The binder covers a patch of short strands, loops and a small helical turn on a DUF3006 domain-containing protein. The surface mixes hydrophobic side chains and exposed backbone with charged groups.

Target: MDTDGTGLERGAVVFDSERRKVGEYQDESGPYAVLRPLGGGREWEAEFGQLRVATAEERLSAELRAANERSERRP

Starting nanobody (VHH): EVQLVESGGGLVQAGGSLRLSCAASGFTISGNAVYWYRQAPGKEREWVAAIVLGDRILYADSVKGRFTISRDNSKNTVYLQMNSLKPEDTAVYYCNVFRQRSLYYTVQYWGQGTQVTVSS

Backbone model:
Amino acid sequence: MDTDGTGLERGAVVFDSERRKVGEYQDESGPYAVLRPLGGGREWEAEFGQLRVATAEERLSAELRAANERSERRP
Amino acid sequence: EVQLVESGGGLVQAGGSLRLSCAASGFTISGNAVYWYRQAPGKEREWVAAIVLGDRILYADSVKGRFTISRDNSKNTVYLQMNSLKPEDTAVYYCNVFRQRSLYYTVQYWGQGTQVTVSS
Repeated sequence: MDTDGTGLERGAVVFDSERRKVGEYQDESGPYAVLRPLGGGREWEAEFGQLRVATAEERLSAELRAANERSERRP
Repeated sequence: EVQLVESGGGLVQAGGSLRLSCAASGFTISGNAVYWYRQAPGKEREWVAAIVLGDRILYADSVKGRFTISRDNSKNTVYLQMNSLKPEDTAVYYCNVFRQRSLYYTVQYWGQGTQVTVSS
């Protein structure tokens, strides 16, 4: 099994209530989660206690924003 | 009223074991991040272990392999099993809980602490 019943996998989309923004879970650093914007860019550290799973609406909005930004930067 | 009560501390010889409890009342502890910290006299509080989002378990390097965090939802309690205790583990141990009050608001709660003393 790739995942167990604990739920939090690398790439999971979460909401950071301290910073009021959505990010992808990448790694841990001591007691902190390392998060990344969905479109890539500068990571940040967040207290795990400030995190929840993003709602479907929050995830979709963030994914659409990332996709639109990628299109704006066409190669 | 929200309360966290730590218990299970005491005096133990080096190499011994203790099990600490953090009992919550006024809210359900499952689904919330729970941290254990400790503070020795004259030192800064340091993080020890946590059970966090998705029931992910984290340990500080200094306690890995010796300490085990667990949760019993039927008793609304988080435990810290401490084995192979060393004099440097001597400290007041605190539990800290992040509680989600809404989709956009969290609150932290701290217990009163329980003293652990490890004699050589």

Numbering is sequential along each chain, with no antibody scheme. Every structure and outcome here is a computed prediction, and nothing comes from the lab.

Initially, the binder's CDR1 reaches the backbone of target F48 and G49. CDR2 lies against target L8, Y25, E28, F48, L51 and R52, while framework W47 covers target G30 and P31. CDR3 meets target F15, R20, E47, G49, Q50 and R52. Each variant is made from, and compared with, the best design so far, which I call the working design.

## Variant 1: positions 103 and 104

Upon changing L to E at position 103 and Y to L at position 104, the complex is predicted to form far less readily. Binder L103 normally rests on target R52 and Y104 on target F15, with backbone hydrogen bonds to target R52 and R20 respectively. The variant has no reliable pose. Glutamate beside arginine sounds attractive, but it may sacrifice useful nonpolar packing.

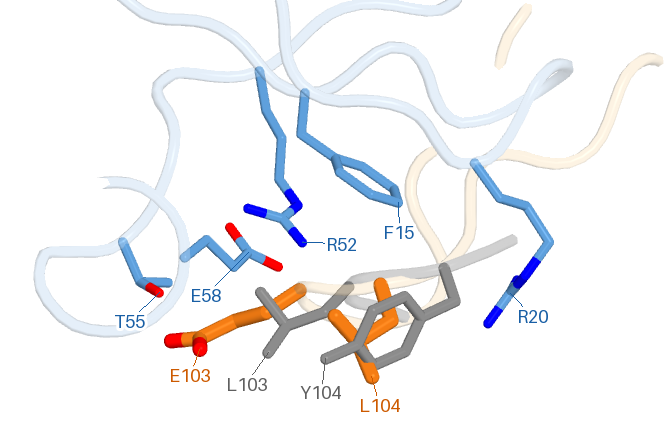
L to E at 103 and Y to L at 104 near target F15, R20 and R52, with old side chains gray, new ones orange and target residues blue. Here and below, any dashes link polar atoms that lie close in one sampled model; the discussion ignores those that don't recur across predictions.

## Variant 2: positions 55 and 100

Given D to E at position 55 and Q to R at position 100, the binder is expected to bind about as well as before. Neither acid at 55 holds a steady contact. Binder R100 replaces a glancing touch with hydrogen bonds to target S17 and the Q50 backbone, and lies against the similarly charged target R52. CDR2 meanwhile loses packing on target Y25, E28 and L51, perhaps cancelling the gain. Neither change is kept.

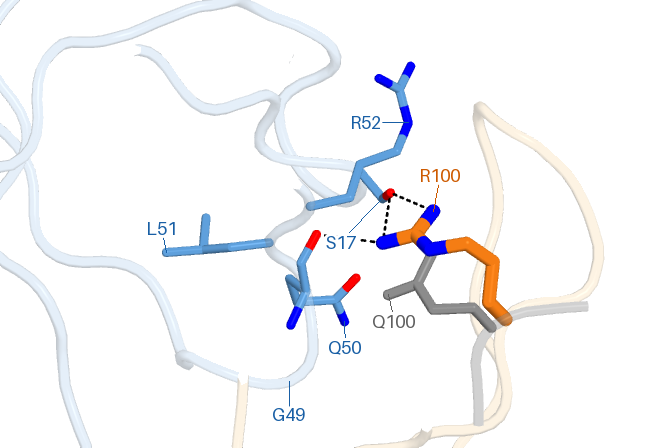
Q to R at 100 beside target S17, Q50 and R52.

## Variant 3: positions 53 and 98

With L to Y at position 53 and F to L at position 98, predicted engagement of the target wanes sharply. Binder L53 had nestled among target L8, L51 and R52, and F98 had covered target E47, G49 and Q50. No dependable pose remains. Crowding at the first site or lost ring surface at the second could be responsible.

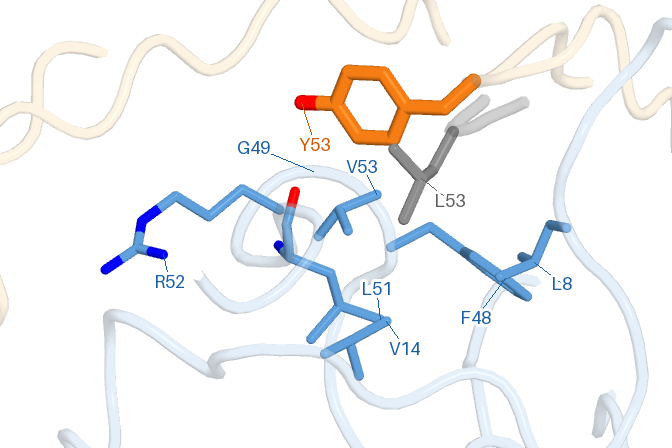
L to Y at 53, overlaid on the earlier pose near target L8, L51 and R52.

## Variant 4: positions 35 and 104

Changing Y to L at position 35 and Y to R at position 104 renders the binder much less potent in the prediction. Binder Y35 touches target P31 and hydrogen bonds to the backbone of F48 and G49, bonds a leucine side chain cannot make. Arginine at 104 could also be repelled by target R20. With the pose uncertain, both explanations are inferences.

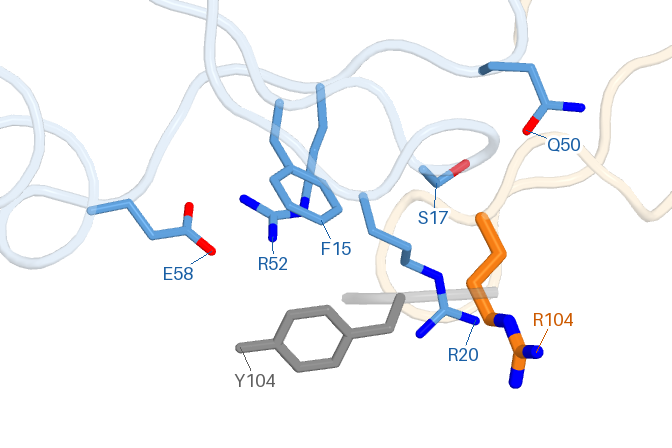
Y to R at 104, overlaid on the earlier pose near target F15, R20 and R52.

## Variant 5: positions 35 and 56

After Y to T at position 35 and R to L at position 56, the modelled complex forms far less readily. Threonine has a hydroxyl, but is probably too short to reach the backbone that tyrosine reaches. Binder R56 leans on target Y25 and forms a salt bridge with E28, a pairing that leucine cannot supply. No convincing placement emerges.

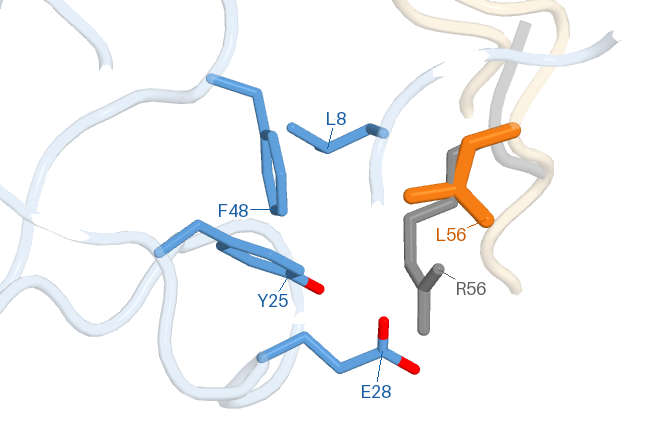
R to L at 56, overlaid on the earlier pose near target Y25 and E28.

## Variant 6: positions 35 and 56

If the binder gets Y to L at position 35 and R to G at position 56, it is expected to bind much worse. Again the pose is unresolved. This pair removes both the hydroxyl aimed at the target backbone and the charge facing target E28, so their separate costs remain unknown.

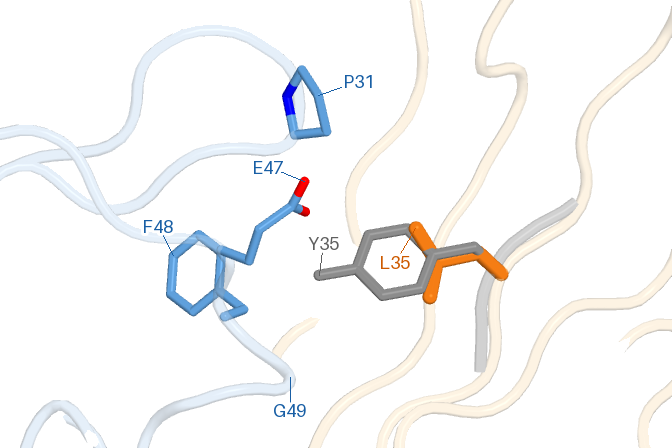
Y to L at 35, overlaid on the earlier pose near target P31, F48 and G49.

## Variant 7: position 56

With R to K at position 56, predicted engagement intensifies. Binder K56 preserves the salt bridge to target E28 and the packing on Y25, and adds contact with target F48. The slimmer lysine may fit its hydrocarbon chain against these rings more easily while still delivering a positive charge. This becomes the working design.

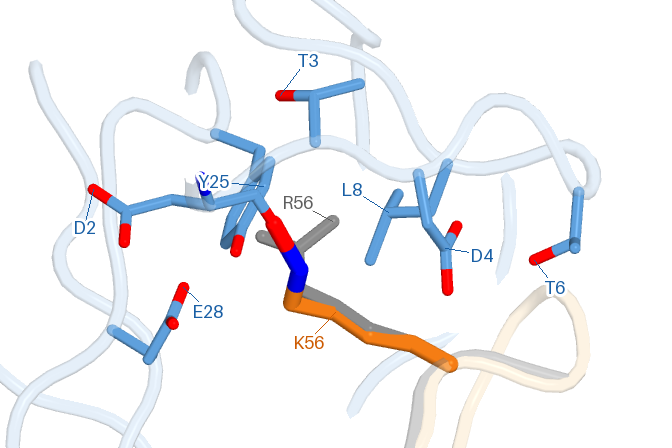
R to K at 56 near target L8, Y25 and E28.

## Variant 8: positions 53 and 100

Changing L to W at position 53 and Q to E at position 100 makes the binder far less potent, as modelled. Tryptophan brings much more bulk to leucine's site by target L8, L51 and R52. Glutamate puts a charge where binder Q100 only brushes target S17 and the stretch from G49 to R52. There is no trustworthy pose to show what goes wrong.

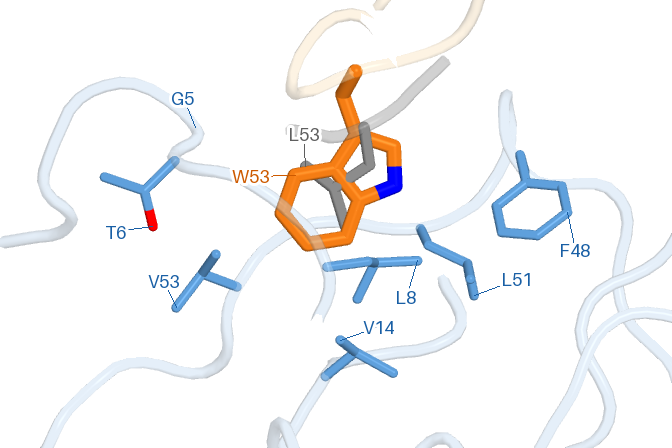
L to W at 53 near target L8, V14 and L51.

## Variant 9: positions 33 and 56

Upon A to H at position 33 and K back to R at position 56, the complex is predicted to form much less readily. Binder A33 only grazes target G49, whereas H33 presses on F48 and G49 and hydrogen bonds to the F48 and L51 backbone. Binder R56 keeps the E28 salt bridge and hydrogen bonds to target Y25, but loses F48 and approaches the positive target R10.

Elsewhere, binder Q100 gains packing on target R52, while F98 loses its packing on target E47 and T106 on target Q50. Reversing the lysine change probably costs something, and histidine may also displace CDR3.

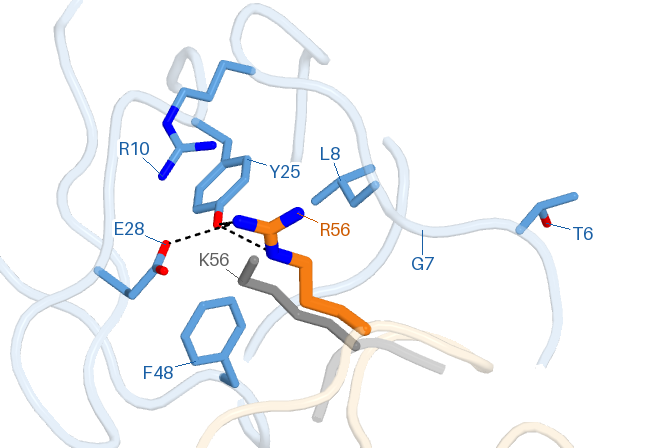
K to R at 56 near target R10, Y25 and E28.

## Variant 10: position 53

Given only L to W at position 53, the binder is predicted to bind worse. Binder W53 retains target L8, L51 and R52 and adds V14 and V53, so the contacts alone don't explain the decline. The large ring may fit awkwardly. The loss is milder than in variant 8, suggesting that glutamate at 100 added to the damage there.

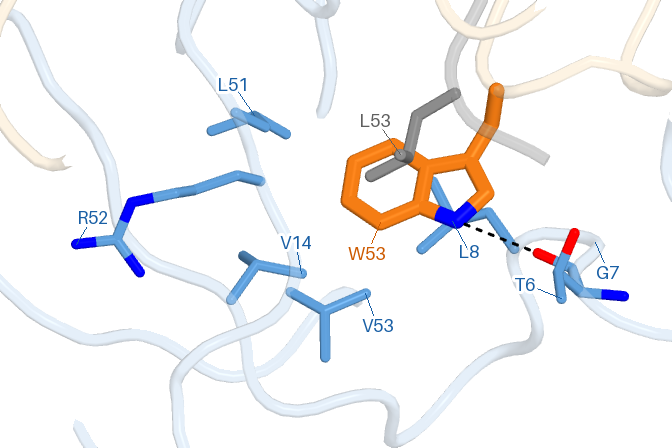
L to W at 53 among target L8, V14, L51, R52 and V53.

## Variant 11: positions 54 and 55

With G to E at position 54 and D to T at position 55, computed engagement weakens. Binder G54 had skimmed target T6, G7 and L8, and D55 had just reached target D4. Neither replacement keeps a steady contact. Such faint contacts explain little, though glutamate may be a poor match for this acidic, partly nonpolar end of the target.

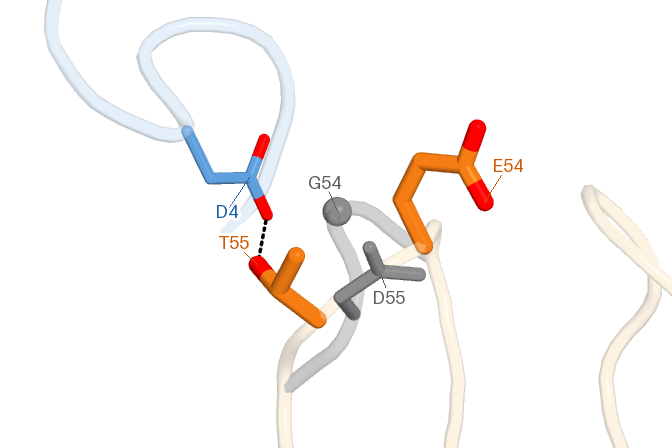
G to E at 54 and D to T at 55 near target D4, with the old binder overlaid on the new pose.

## Variant 12: positions 54 and 98

Changing G to S at position 54 and F to I at position 98 leaves the binder far less potent in the prediction, with no settled pose. Binder G54 had only light contacts to lose. Branched isoleucine may be unable to lie across target E47, G49 and Q50 as a flat ring does, though serine could contribute too.

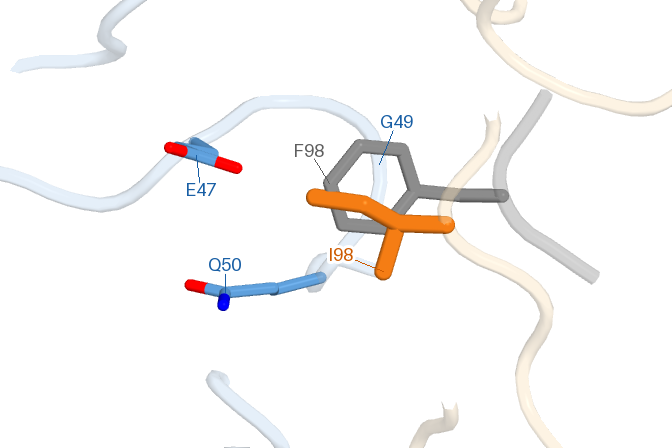
F to I at 98 beside target E47, G49 and Q50.

## Variant 13: positions 100 and 104

Upon Q to R at position 100 and Y to I at position 104, the modelled complex forms more readily. Binder R100 again hydrogen bonds to target S17 and the Q50 backbone, packing on R52 despite their shared charge. Binder I104 keeps target F15 and trades the backbone hydrogen bond to R20 for packing against it. Long polar reach and compact nonpolar contact seem to suit these sites, but the credit can't be divided. Both changes enter the working design.

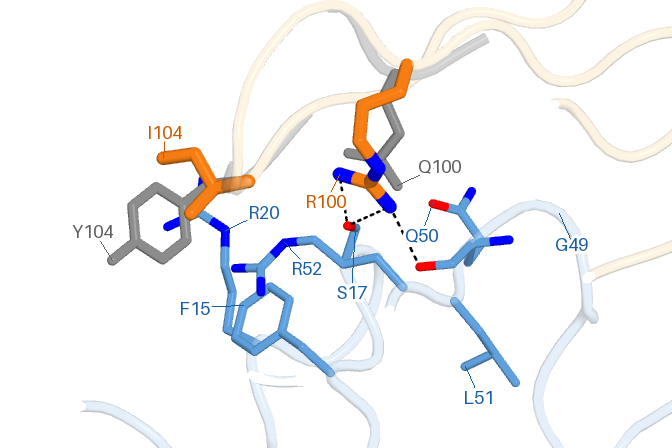
Q to R at 100 and Y to I at 104 near target F15, S17, R20, Q50 and R52.

## Variant 14: positions 98 and 108

If the binder takes F to K at position 98 and Q to R at position 108, it is expected to bind far worse. Both sites neighbor target E47, although binder Q108 scarcely reaches it, so positive charges look reasonable. Yet no reliable pose results. Charge pairing may be a poor substitute for the ring covering target G49 and Q50.

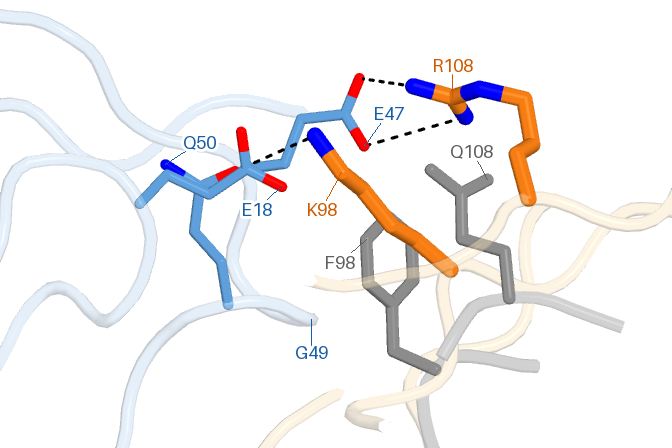
F to K at 98 and Q to R at 108 near target E47, G49 and Q50.

## Variant 15: positions 54 and 101

With G to L at position 54 and R to L at position 101, predicted engagement strengthens. In the working design, binder G54 makes a backbone hydrogen bond with target G7. L54 instead packs on target G7 and L8, plausibly extending the hydrophobic patch beside binder L53. Position 101 has no steady contact either way, but an indirect effect is possible. Both changes are carried forward.

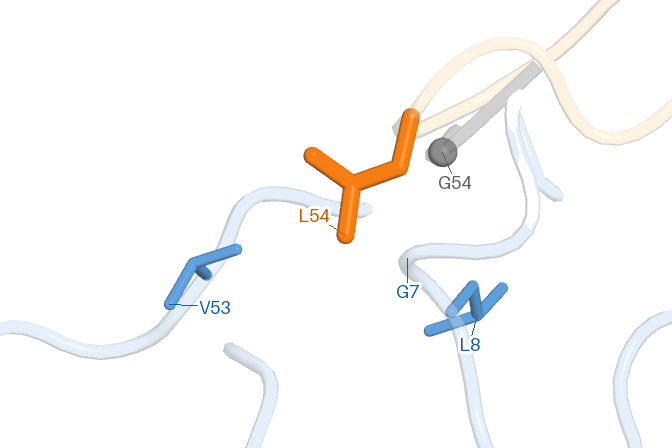
G to L at 54 beside target G7 and L8.

## Variant 16: positions 98 and 104

Changing F to W at position 98 and I back to Y at position 104 is predicted to render the binder neither more nor less potent. Binder W98 covers the same target E47, G49 and Q50, and Y104 packs on F15 and R20 as isoleucine does. Both sites seem to accept these rings, unless opposing effects cancel. The working design stays as it is.

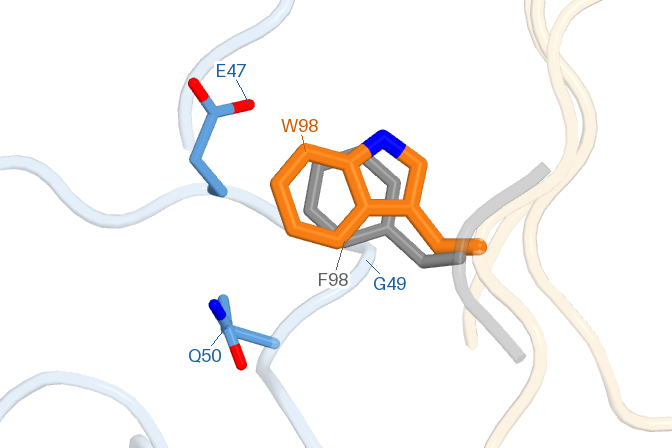
F to W at 98 beside target E47, G49 and Q50.

## Variant 17: positions 53 and 58

After L to F at position 53 and L to M at position 58, the complex is predicted to form less readily. Binder F53 adds target V14 and F48 to leucine's contacts, and M58 adds target P31 to E28 and F48. The extra contacts don't account for the loss. It echoes tryptophan at 53, although methionine may share the blame.

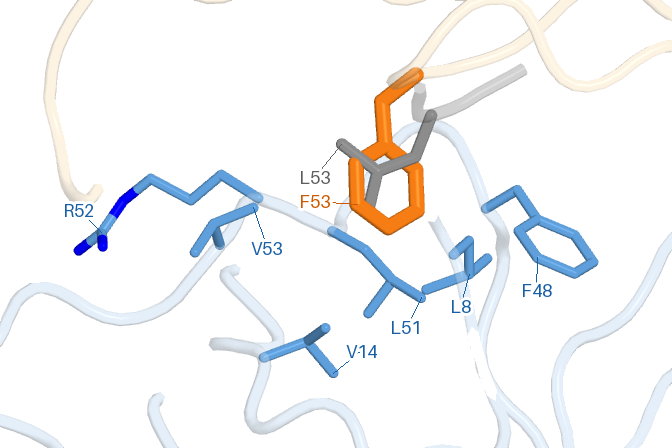
L to F at 53 among target L8, V14, F48, L51 and R52.

## What the predictions favor

The best design overall is variant 15, which carries L54, K56, R100, L101 and I104. It has a confidently modelled interface and is predicted to bind far better than the starting nanobody.

Final sequence: EVQLVESGGGLVQAGGSLRLSCAASGFTISGNAVYWYRQAPGKEREWVAAIVLLDKILYADSVKGRFTISRDNSKNTVYLQMNSLKPEDTAVYYCNVFRRLSLIYTVQYWGQGTQVTVSS

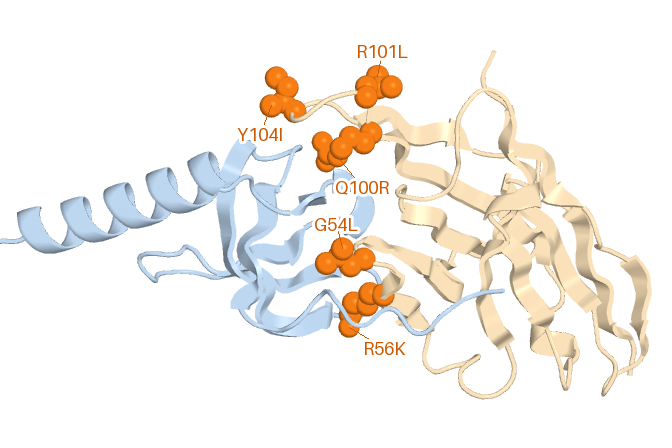
The final complex, with the target pale blue, the binder pale orange and side chains that differ from the start as orange spheres.

Around target F48 and G49, the predictions favor binder Y35 for backbone hydrogen bonds and an aromatic ring at 98, though neither position was changed alone. Binder W47, V52, L58, L103 and T106 supply the surrounding contacts. Near target L8, the favored binder has leucines at 53 and 54. Target E28 is best met by lysine at 56. Arginine at 100 reaches target S17 and Q50, while isoleucine or tyrosine at 104 covers F15 and R20.

The predictions argue against aromatic bulk at binder position 53 and glutamate at 100. More tentatively, since these changes came in pairs, avoid losing the rings at 35 and 98, removing the charge at 56, or placing histidine at 33 or glutamate at 54 or 103. On this surface, extra contacts do not by themselves mean better predicted binding.